An antibody Fv against an AsnC family protein

The surface this antibody covers on its target, an AsnC family protein from Actinomycetota, has two parts. The light chain (LC) lies mainly along a helical face rich in charged side chains. The heavy chain (HC) meets a stretch of strand and loop, where tryptophan and proline sit among acidic residues.

Target: MERTERHKTDALVKARRQVDAVRVAQDELEVFIARARYWGATWSEIADALGISRQSAHERYRHLRYNPADRTAWHEPPLPI

Starting Fv: VH: QVQLQESGPGLVKPSETLSLTCTVSGFSISDNNLHWVRQAPGKGLEWLGVIFISRRPLYNTPFTSRLTISVDTSKNQFSLKLSSVTAADTAVYYCARRKGNYFDHWGQGTLVTVSS VL: EIVLTQSPDFQSVTPKEKVTITCRASQSVSYKLHWYQQKPDQSPKLLIKHTSILMSGIPSRFSGSGSGTDFTLTINSLEAEDAATYYCQQGYSWPVTFGQGTKLEIK

Predicted structure:
């Protein structure tokens, strides 16, 4: 009844907050990887931290760039061959 | 306070080069990825290109042969040159700063009319 | 190139009504979808970054949702000052692309 609907609504509100938190964390993950590279981390070290292969880390993130002035990151496209 | 401001001639003749400058304050050109976006009258937004912190430019495909984006760090300015213009290049031109993958600040825009 | 298609192109809306604008991407842009407001004779203003994160100073009546290819901007109680054109923009890949825009007018 009203109580059941309140529990359902409360759970959905909390689920929405967690989706937003996941999106923030995904963006921050790219920033932290770019920062680690800027300060000299190897792809093996990054792969260990992420729990993935070195090849996967390199393929996914090798074009990340980092701005230490404002702590942001972005992907640049590869240079033309 | 972050600000960007476009400047340049409002009227350009067909076949000539459109040249604009964006003057920024409240941040350093050398620490930011900086873009040009235009909007034809009554139309939507069209991305033209970027100059990255590394000074590498990247241009939208239709403009690769006509567009040059460059910086002057001593003046805290970046510029756009679009050669061989036609009436189709009539638009409001915006400079904009992109953080990560979204545009957080835009200039006020400047209308450039291509007419004989 | 990722094409963003907004719906509707135009909507005339009564104040206090709920307004929903959609943006559909031709391929997944994950969560990297952003919304801008442009009032007549003004430059675009960022409202929402990363699908749902409201920028500082933007009224709470604005909200965003979606993922992948289907995104929604909602204004839950329209104010007269919300009359503007709204654009989505993807930040997932190059080139940068925008939706064609959705113009809202007040009845």
């Amino acid at each position: 009844m009203e109580r059941t609907e309140r529990h359902k609504t409360d759970a959905l509100v909390k689920a929405r907050r967690q989706v937003d938190a996941v999106r923030v964390a995904q963006d921050e993950l790219e920033v932290f990887i770019a920062r680690a590279r800027y300060w000299g981390a190897t792809w093996s070290e990054i792969a260990d931290a992420l729990g993935i292969s070195r090849q996967s880390a390199h393929e996914r993130y090798r074009h990340l760039r980092y701005n230490p002035a404002d702590r942001t990151a972005w992907h640049e496209p590869p240079l033309p061959i | 306070q972050v600000q960007l401001q476009e400047s340049g001639p409002g009227l350009v003749k067909p076949s000539e080069t459109l040249s604009l400058t964006c003057t920024v304050s409240g941040f350093s050109i050398s620490d930011n990825n900086l873009h040009w976006v235009r909007q034809a009258p009554g139309k939507g937004l069209e991305w033209l290109g970027v100059i990255f912190i590394s000074r590498r430019p990247l241009y939208n495909t239709p403009f690769t042969s006509r567009l040059t984006i460059s910086v002057d760090t001593s003046k805290n300015q970046f510029s756009l040159k679009l050669s061989s213009v036609t009436a189709a290049d009539t638009a409001v031109y915006y400079c904009a700063r992109r953080k990560g993958n979204y545009f957080d600040h835009w200039g006020q825009g400047t209308l450039v009319t291509v007419s004989s | 190139e990722i094409v963003l298609t907004q719906s509707p192109d135009f909507q005339s809306v009564t104040p206090k009504e709920k307004v929903t604008i959609t943006c559909r991407a031709s391929q997944s842009v994950s969560y990297k979808l952003h919304w801008y407001q442009q009032k007549p004779d003004q430059s675009p203003k960022l409202l929402i970054k990363h699908t749902s994160i409201l920028m500082s100073g933007i009224p709470s009546r604005f909200s965003g949702s979606g993922s992948g290819t289907d995104f929604t901007l909602t204004i839950n109680s329209l104010e007269a000052e919300d009359a503007a054109t709204y654009y989505c923009q993807q930040g997932y890949s190059w080139p940068v692309t925008f939706g064609q825009g959705t113009k809202l007018e007040i009845k």

Residues are numbered sequentially along each chain, not by an antibody scheme, and binder residues are marked HC or LC. All structures and shifts in binding are predictions, not measurements. Each step modifies the best design so far, the incumbent, and is judged against it.

The first step combines HC R56K with LC I53L. HC Arg56, in CDR-H2, forms a salt bridge with target Glu76, hydrogen-bonds to the backbone of Pro77 and Pro78, and rests against Pro77 and Leu79. LC Ile53, in CDR-L2, grazes target Val24. The predicted verdict is reduced binding, so the starting design stays. The variant cannot be placed reliably on the target. Lysine may be unable to reproduce arginine's spread of hydrogen bonds, though this step alone cannot separate the changes.

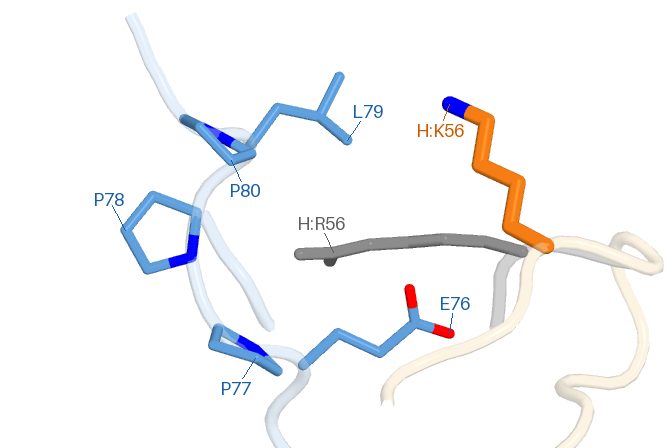
HC R56K is overlaid on the incumbent's pose near target Glu76 to Pro80, with the old side chain gray, the new one orange and target residues blue. The close-ups each come from a single predicted structure, whose polar contacts are dashed; the text follows the consensus of the predictions, so the two can differ.

Next come HC N33W and HC I53F. HC Asn33, in CDR-H1, and HC Ile53, in CDR-H2, both lie against target Trp74, and the isoleucine also meets Asn67. In the model, the pair appears strongly detrimental to binding and is dropped. No dependable arrangement emerges, but two added aromatic side chains could crowd the space around the target's indole ring.

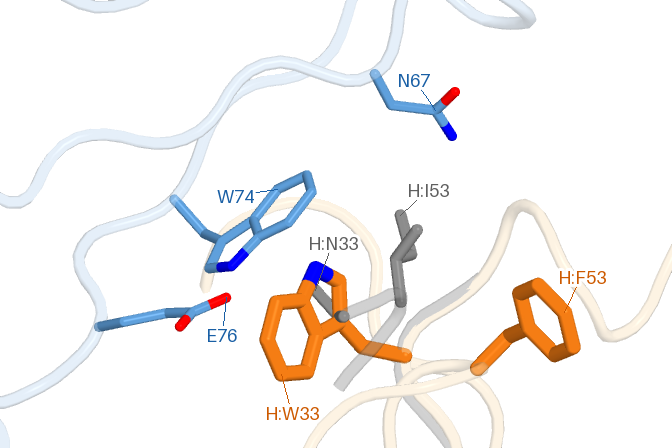
HC N33W and I53F are overlaid on the incumbent's pose beside target Asn67, Trp74 and Glu76.

HC N33Y and HC F52R alter the same neighborhood. The asparagine touches target Trp74, while the CDR-H2 phenylalanine spans Trp74, Glu76 and Pro77. With these changes, the binder is expected to grip the target less well, and the incumbent stands. The new contacts are uncertain. Extra bulk at HC position 33, loss of the flat phenyl surface, or both could be responsible.

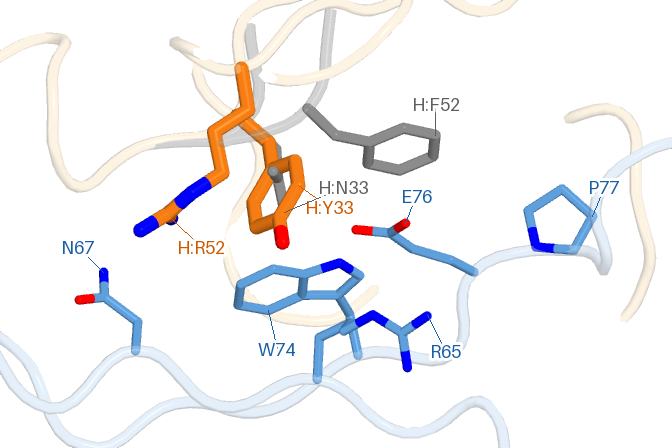
HC F52R and N33Y are overlaid on the incumbent's pose near target Asn67, Trp74, Glu76 and Pro77.

HC G100Y replaces a CDR-H3 glycine that brushes target Ala73 and Trp74. In this variant, the computed bond with the target is far weaker than in the incumbent, so glycine stays. No reliable complex is obtained. The loop probably passes too close to the target strand to admit a ring, or needs a backbone shape that glycine allows.

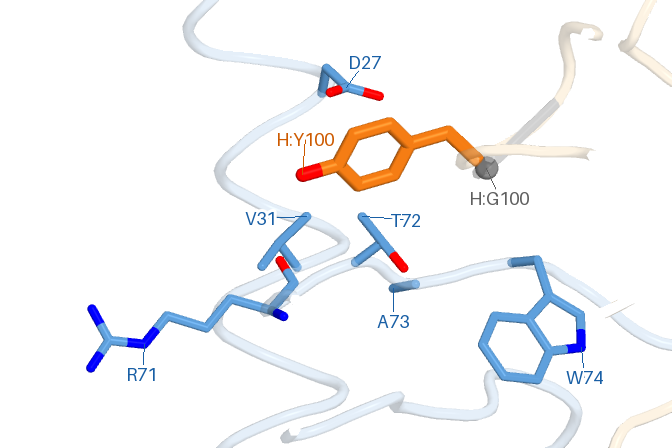
HC G100Y is overlaid on the incumbent's pose among target Asp27, Val31 and Arg71 to Trp74.

LC I53L now comes alone, replacing the isoleucine that skims target Val24. It makes predicted binding stronger and enters the incumbent. Leucine settles against target Asp20 and Val24, suggesting that branching farther from the backbone brings the same hydrocarbon bulk closer to the helix. This also points to HC R56K as the liability in the first step.

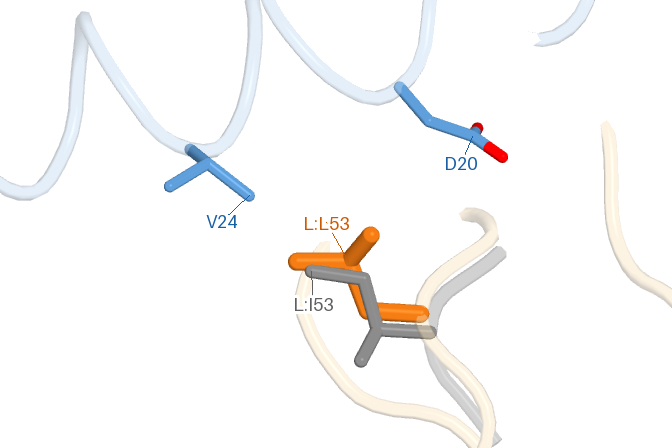
LC I53L is shown beside target Asp20 and Val24.

The next step pairs HC F52W, at the ring touching target Trp74, Glu76 and Pro77, with HC N101G, at a CDR-H3 position without lasting target contact. The computed verdict is greatly reduced binding, and neither is kept. The bound geometry is unresolved. An indole may be too large here, or a second consecutive glycine may loosen CDR-H3.

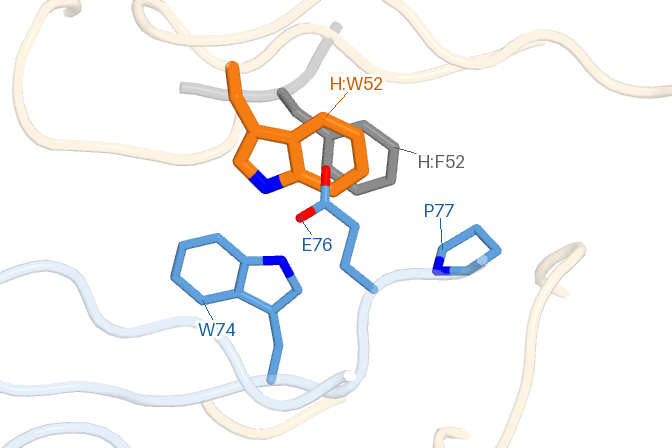
HC F52W is shown with target Trp74, Glu76 and Pro77.

HC N32H changes a CDR-H1 asparagine that just reaches target Asp70. With histidine in place, the binder is predicted to bind about the same, and the incumbent is retained. The imidazole lies more fully against Asp70, but that closer contact brings no evident gain.

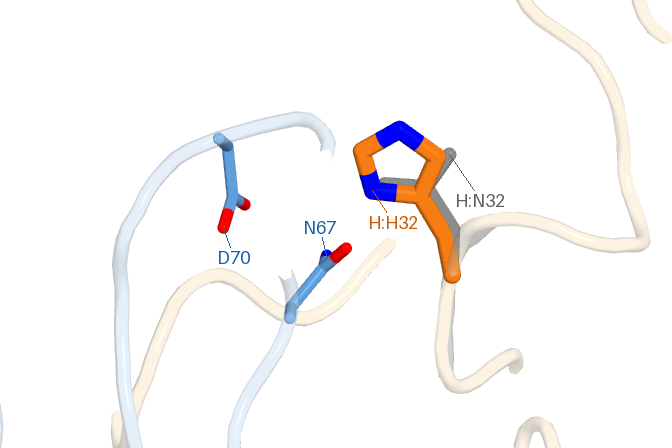
HC N32H is shown near target Asn67 and Asp70.

HC I29V shortens a CDR-H1 side chain that has no persistent contact with the target. It appears inconsequential for modelled binding and is not carried forward. Valine likewise stays off the target, and the loop seems to tolerate one carbon fewer.

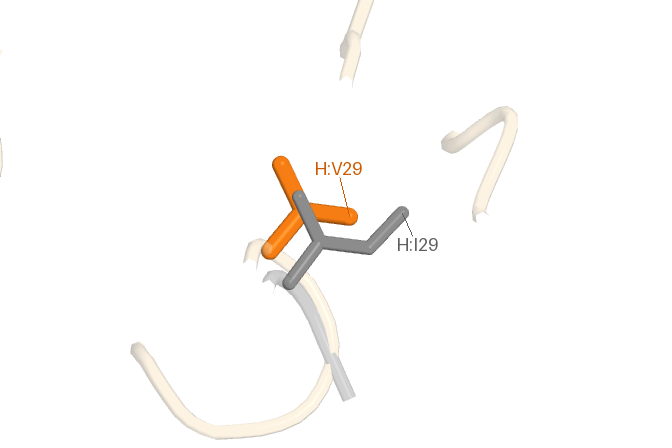
HC I29V is shown with no target residue close enough to draw.

HC R98Q arrives with LC T51I. The CDR-H3 arginine has no stable target partner, while the CDR-L2 threonine rests on target Arg23. With both changes, the binder is predicted to grip the target far better, and it becomes the incumbent. Glutamine lightly touches target Trp74, isoleucine keeps the Arg23 contact, and LC Leu53 now reaches Arg23 too. Meanwhile HC Phe52 leaves target Trp74, and LC Tyr31 loses its contact with target Arg23 and its hydrogen bond to the Asp27 backbone. Isoleucine may better suit the hydrocarbon stem of Arg23, and removing a charge may settle CDR-H3, but neither effect is isolated.

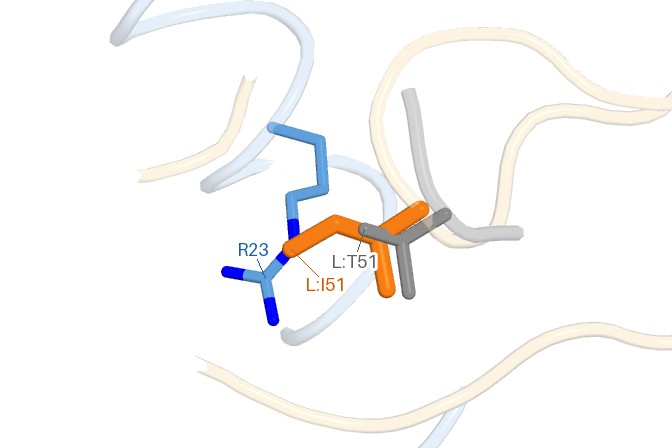
LC T51I is shown against target Arg23.

HC G100R and LC L53E each introduce a charge. The glycine skirts target Thr72, Ala73 and Trp74, and the leucine covers Asp20, Arg23 and Val24. The modelled association is far weaker than the incumbent's, and the pair is set aside. Without a trustworthy structure the cause is conjectural: arginine may crowd the strand, while glutamate would face an acidic aspartate and a nonpolar valine.

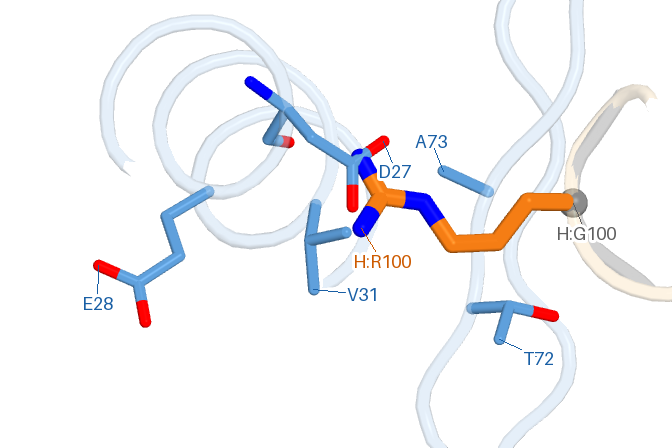
HC G100R is overlaid on the incumbent's pose near target Asp27, Glu28, Val31, Thr72 and Ala73.

HC F52H and LC H50Y each exchange one ring for another. The phenylalanine lies on target Glu76 and Pro77, and the CDR-L2 histidine on Asp27. Together the changes make predicted binding much weaker, and both are discarded. The model finds no convincing placement. Histidine may be too polar a partner for the proline, or tyrosine too long for the space beside the aspartate.

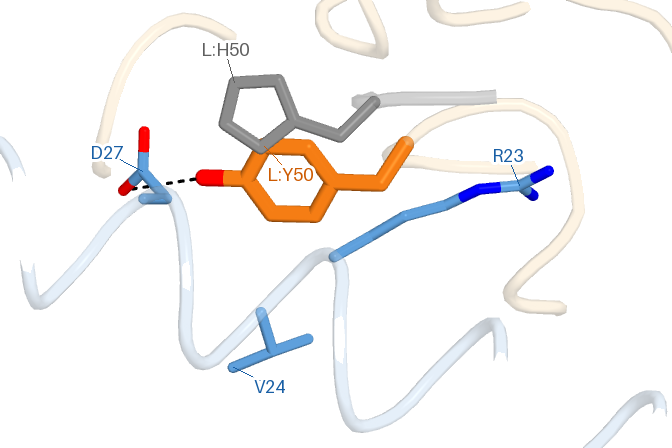
LC H50Y is shown with target Arg23, Val24 and Asp27.

HC G100S adds a small side chain beside target Thr72 to Trp74, while LC I51V trims the one resting on Arg23. The predicted verdict is reduced binding, leaving the incumbent in place. Serine grazes the same strand and also target Asp27. Valine still meets target Arg23, which gains contact with LC Tyr31 and a hydrogen bond from LC Ser52 but loses LC Leu53. Either crowding at the strand or rearranged packing on the helix could explain the decline.

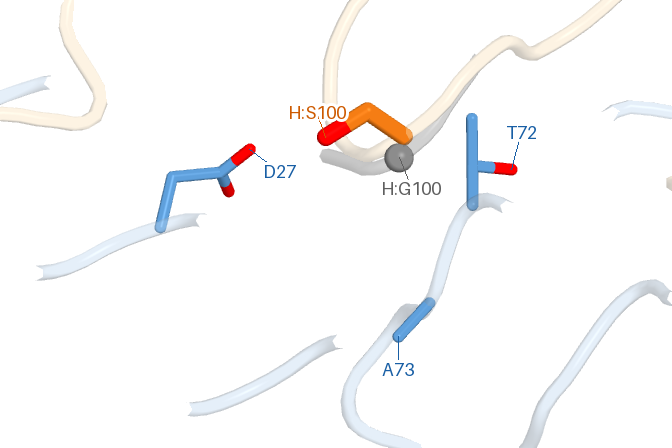
HC G100S is shown near target Asp27, Thr72 and Ala73.

HC N32H returns alongside LC S93G. In this incumbent the asparagine faintly touches target Asn67, and the CDR-L3 serine makes no sustained contact. With the pair in place, the binder is expected to bind better, and both changes are carried forward. Histidine lies against target Asp70, while glycine stays clear of the target. Since histidine alone is neutral in an earlier background, the gain may come from a more adaptable CDR-L3 or from histidine's new context; the contacts do not decide.

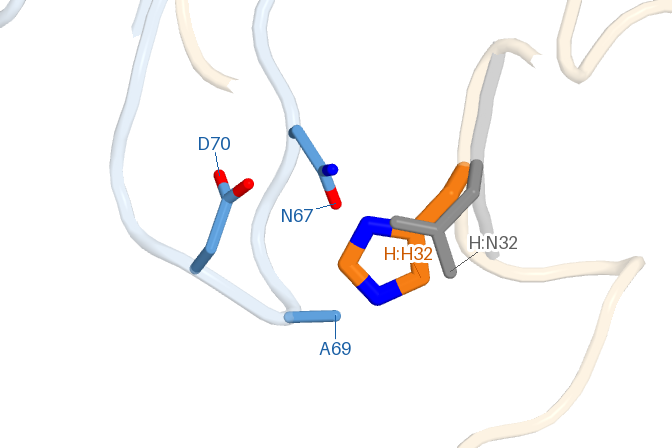
HC N32H is shown with target Asn67, Ala69 and Asp70.

HC H32L then replaces the imidazole on target Asp70 with a hydrocarbon. It appears highly detrimental to computed binding, so histidine remains. Leucine only brushes target Asn67 and Asp70, and the salt bridge from HC Arg56 to target Glu76 disappears. This polar patch probably prefers a polar neighbor, as both asparagine and histidine provide.

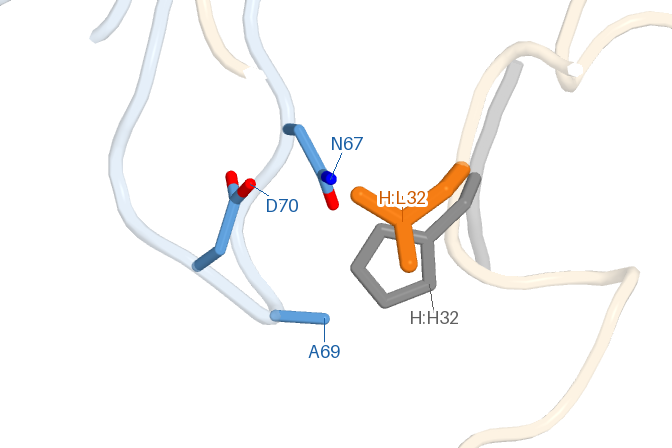
HC H32L is shown with target Asn67, Ala69 and Asp70.

HC P57L is combined with LC K32Y. The CDR-H2 proline has no regular target contact, whereas the CDR-L1 lysine forms a salt bridge with target Glu30. This binder is predicted to hold the target less well and is not adopted. Leucine makes no steady contact; tyrosine hydrogen-bonds to target Glu30 and His75 and leans on the latter. Those contacts may not repay the lost charge pair, although removing proline could also unsettle its loop.

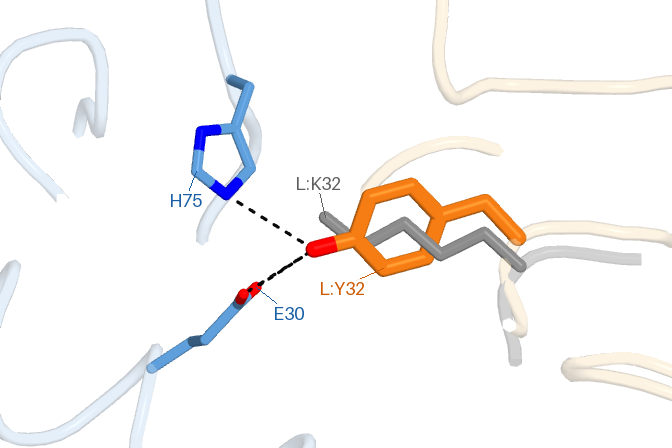
LC K32Y is shown beside target Glu30 and His75.

HC K99R and LC K32L replace two lysines, the first in CDR-H3 against target Asp70 and Thr72, the second paired with Glu30. The computed bond with the target is weaker than in the incumbent, which stays. Arginine forms a salt bridge with target Asp70 and still touches Thr72, but leucine loses hold of the target. Losing the Glu30 salt bridge is a plausible cause shared with the previous step, though neither step isolates it.

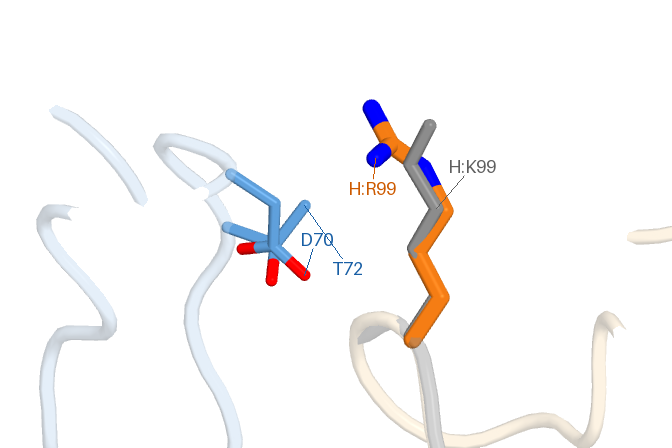
HC K99R is shown beside target Asp70 and Thr72.

The best design of the series carries HC N32H and R98Q with LC T51I, I53L and S93G. Its interface is modelled with confidence, and its predicted binding is far better than that of the starting Fv.

Final Fv: VH: QVQLQESGPGLVKPSETLSLTCTVSGFSISDHNLHWVRQAPGKGLEWLGVIFISRRPLYNTPFTSRLTISVDTSKNQFSLKLSSVTAADTAVYYCARQKGNYFDHWGQGTLVTVSS VL: EIVLTQSPDFQSVTPKEKVTITCRASQSVSYKLHWYQQKPDQSPKLLIKHISLLMSGIPSRFSGSGSGTDFTLTINSLEAEDAATYYCQQGYGWPVTFGQGTKLEIK

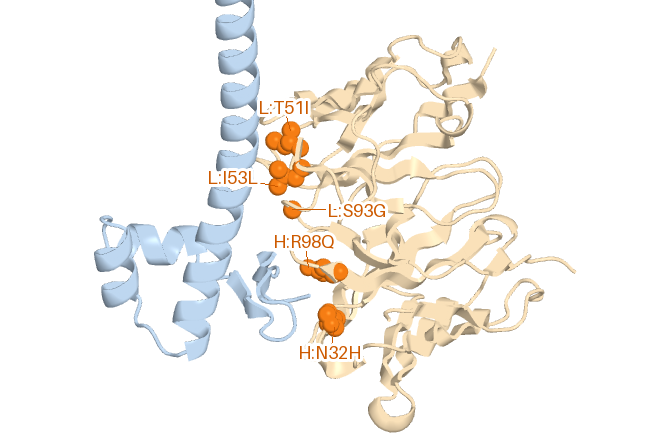
The whole final complex is shown with the target pale blue, the binder pale orange and side chains that differ from the start as orange spheres.

On the target's helix, the predictions favor aliphatic cover over Asp20, Arg23 and Val24, from leucine at LC 53 and, less certainly, isoleucine at LC 51. Polar partners surround this patch: LC Ser52 for target Asp20, LC His50 for Asp27 and the positive LC Lys32 for Glu30.

On the strand and loop, they favor HC Arg56 at target Glu76, HC Phe52 at Pro77, the modestly sized HC Asn33 and Ile53 at Trp74, and a polar residue at HC 32 beside Asp70. HC Gln98 and LC Gly93 belong to favored pairs, with their own contributions unknown. The clearest things to avoid are bulk in place of HC Gly100 and leucine at HC 32. Paired changes also caution against large rings around target Trp74, an acid at LC 53 and loss of the charge at LC 32.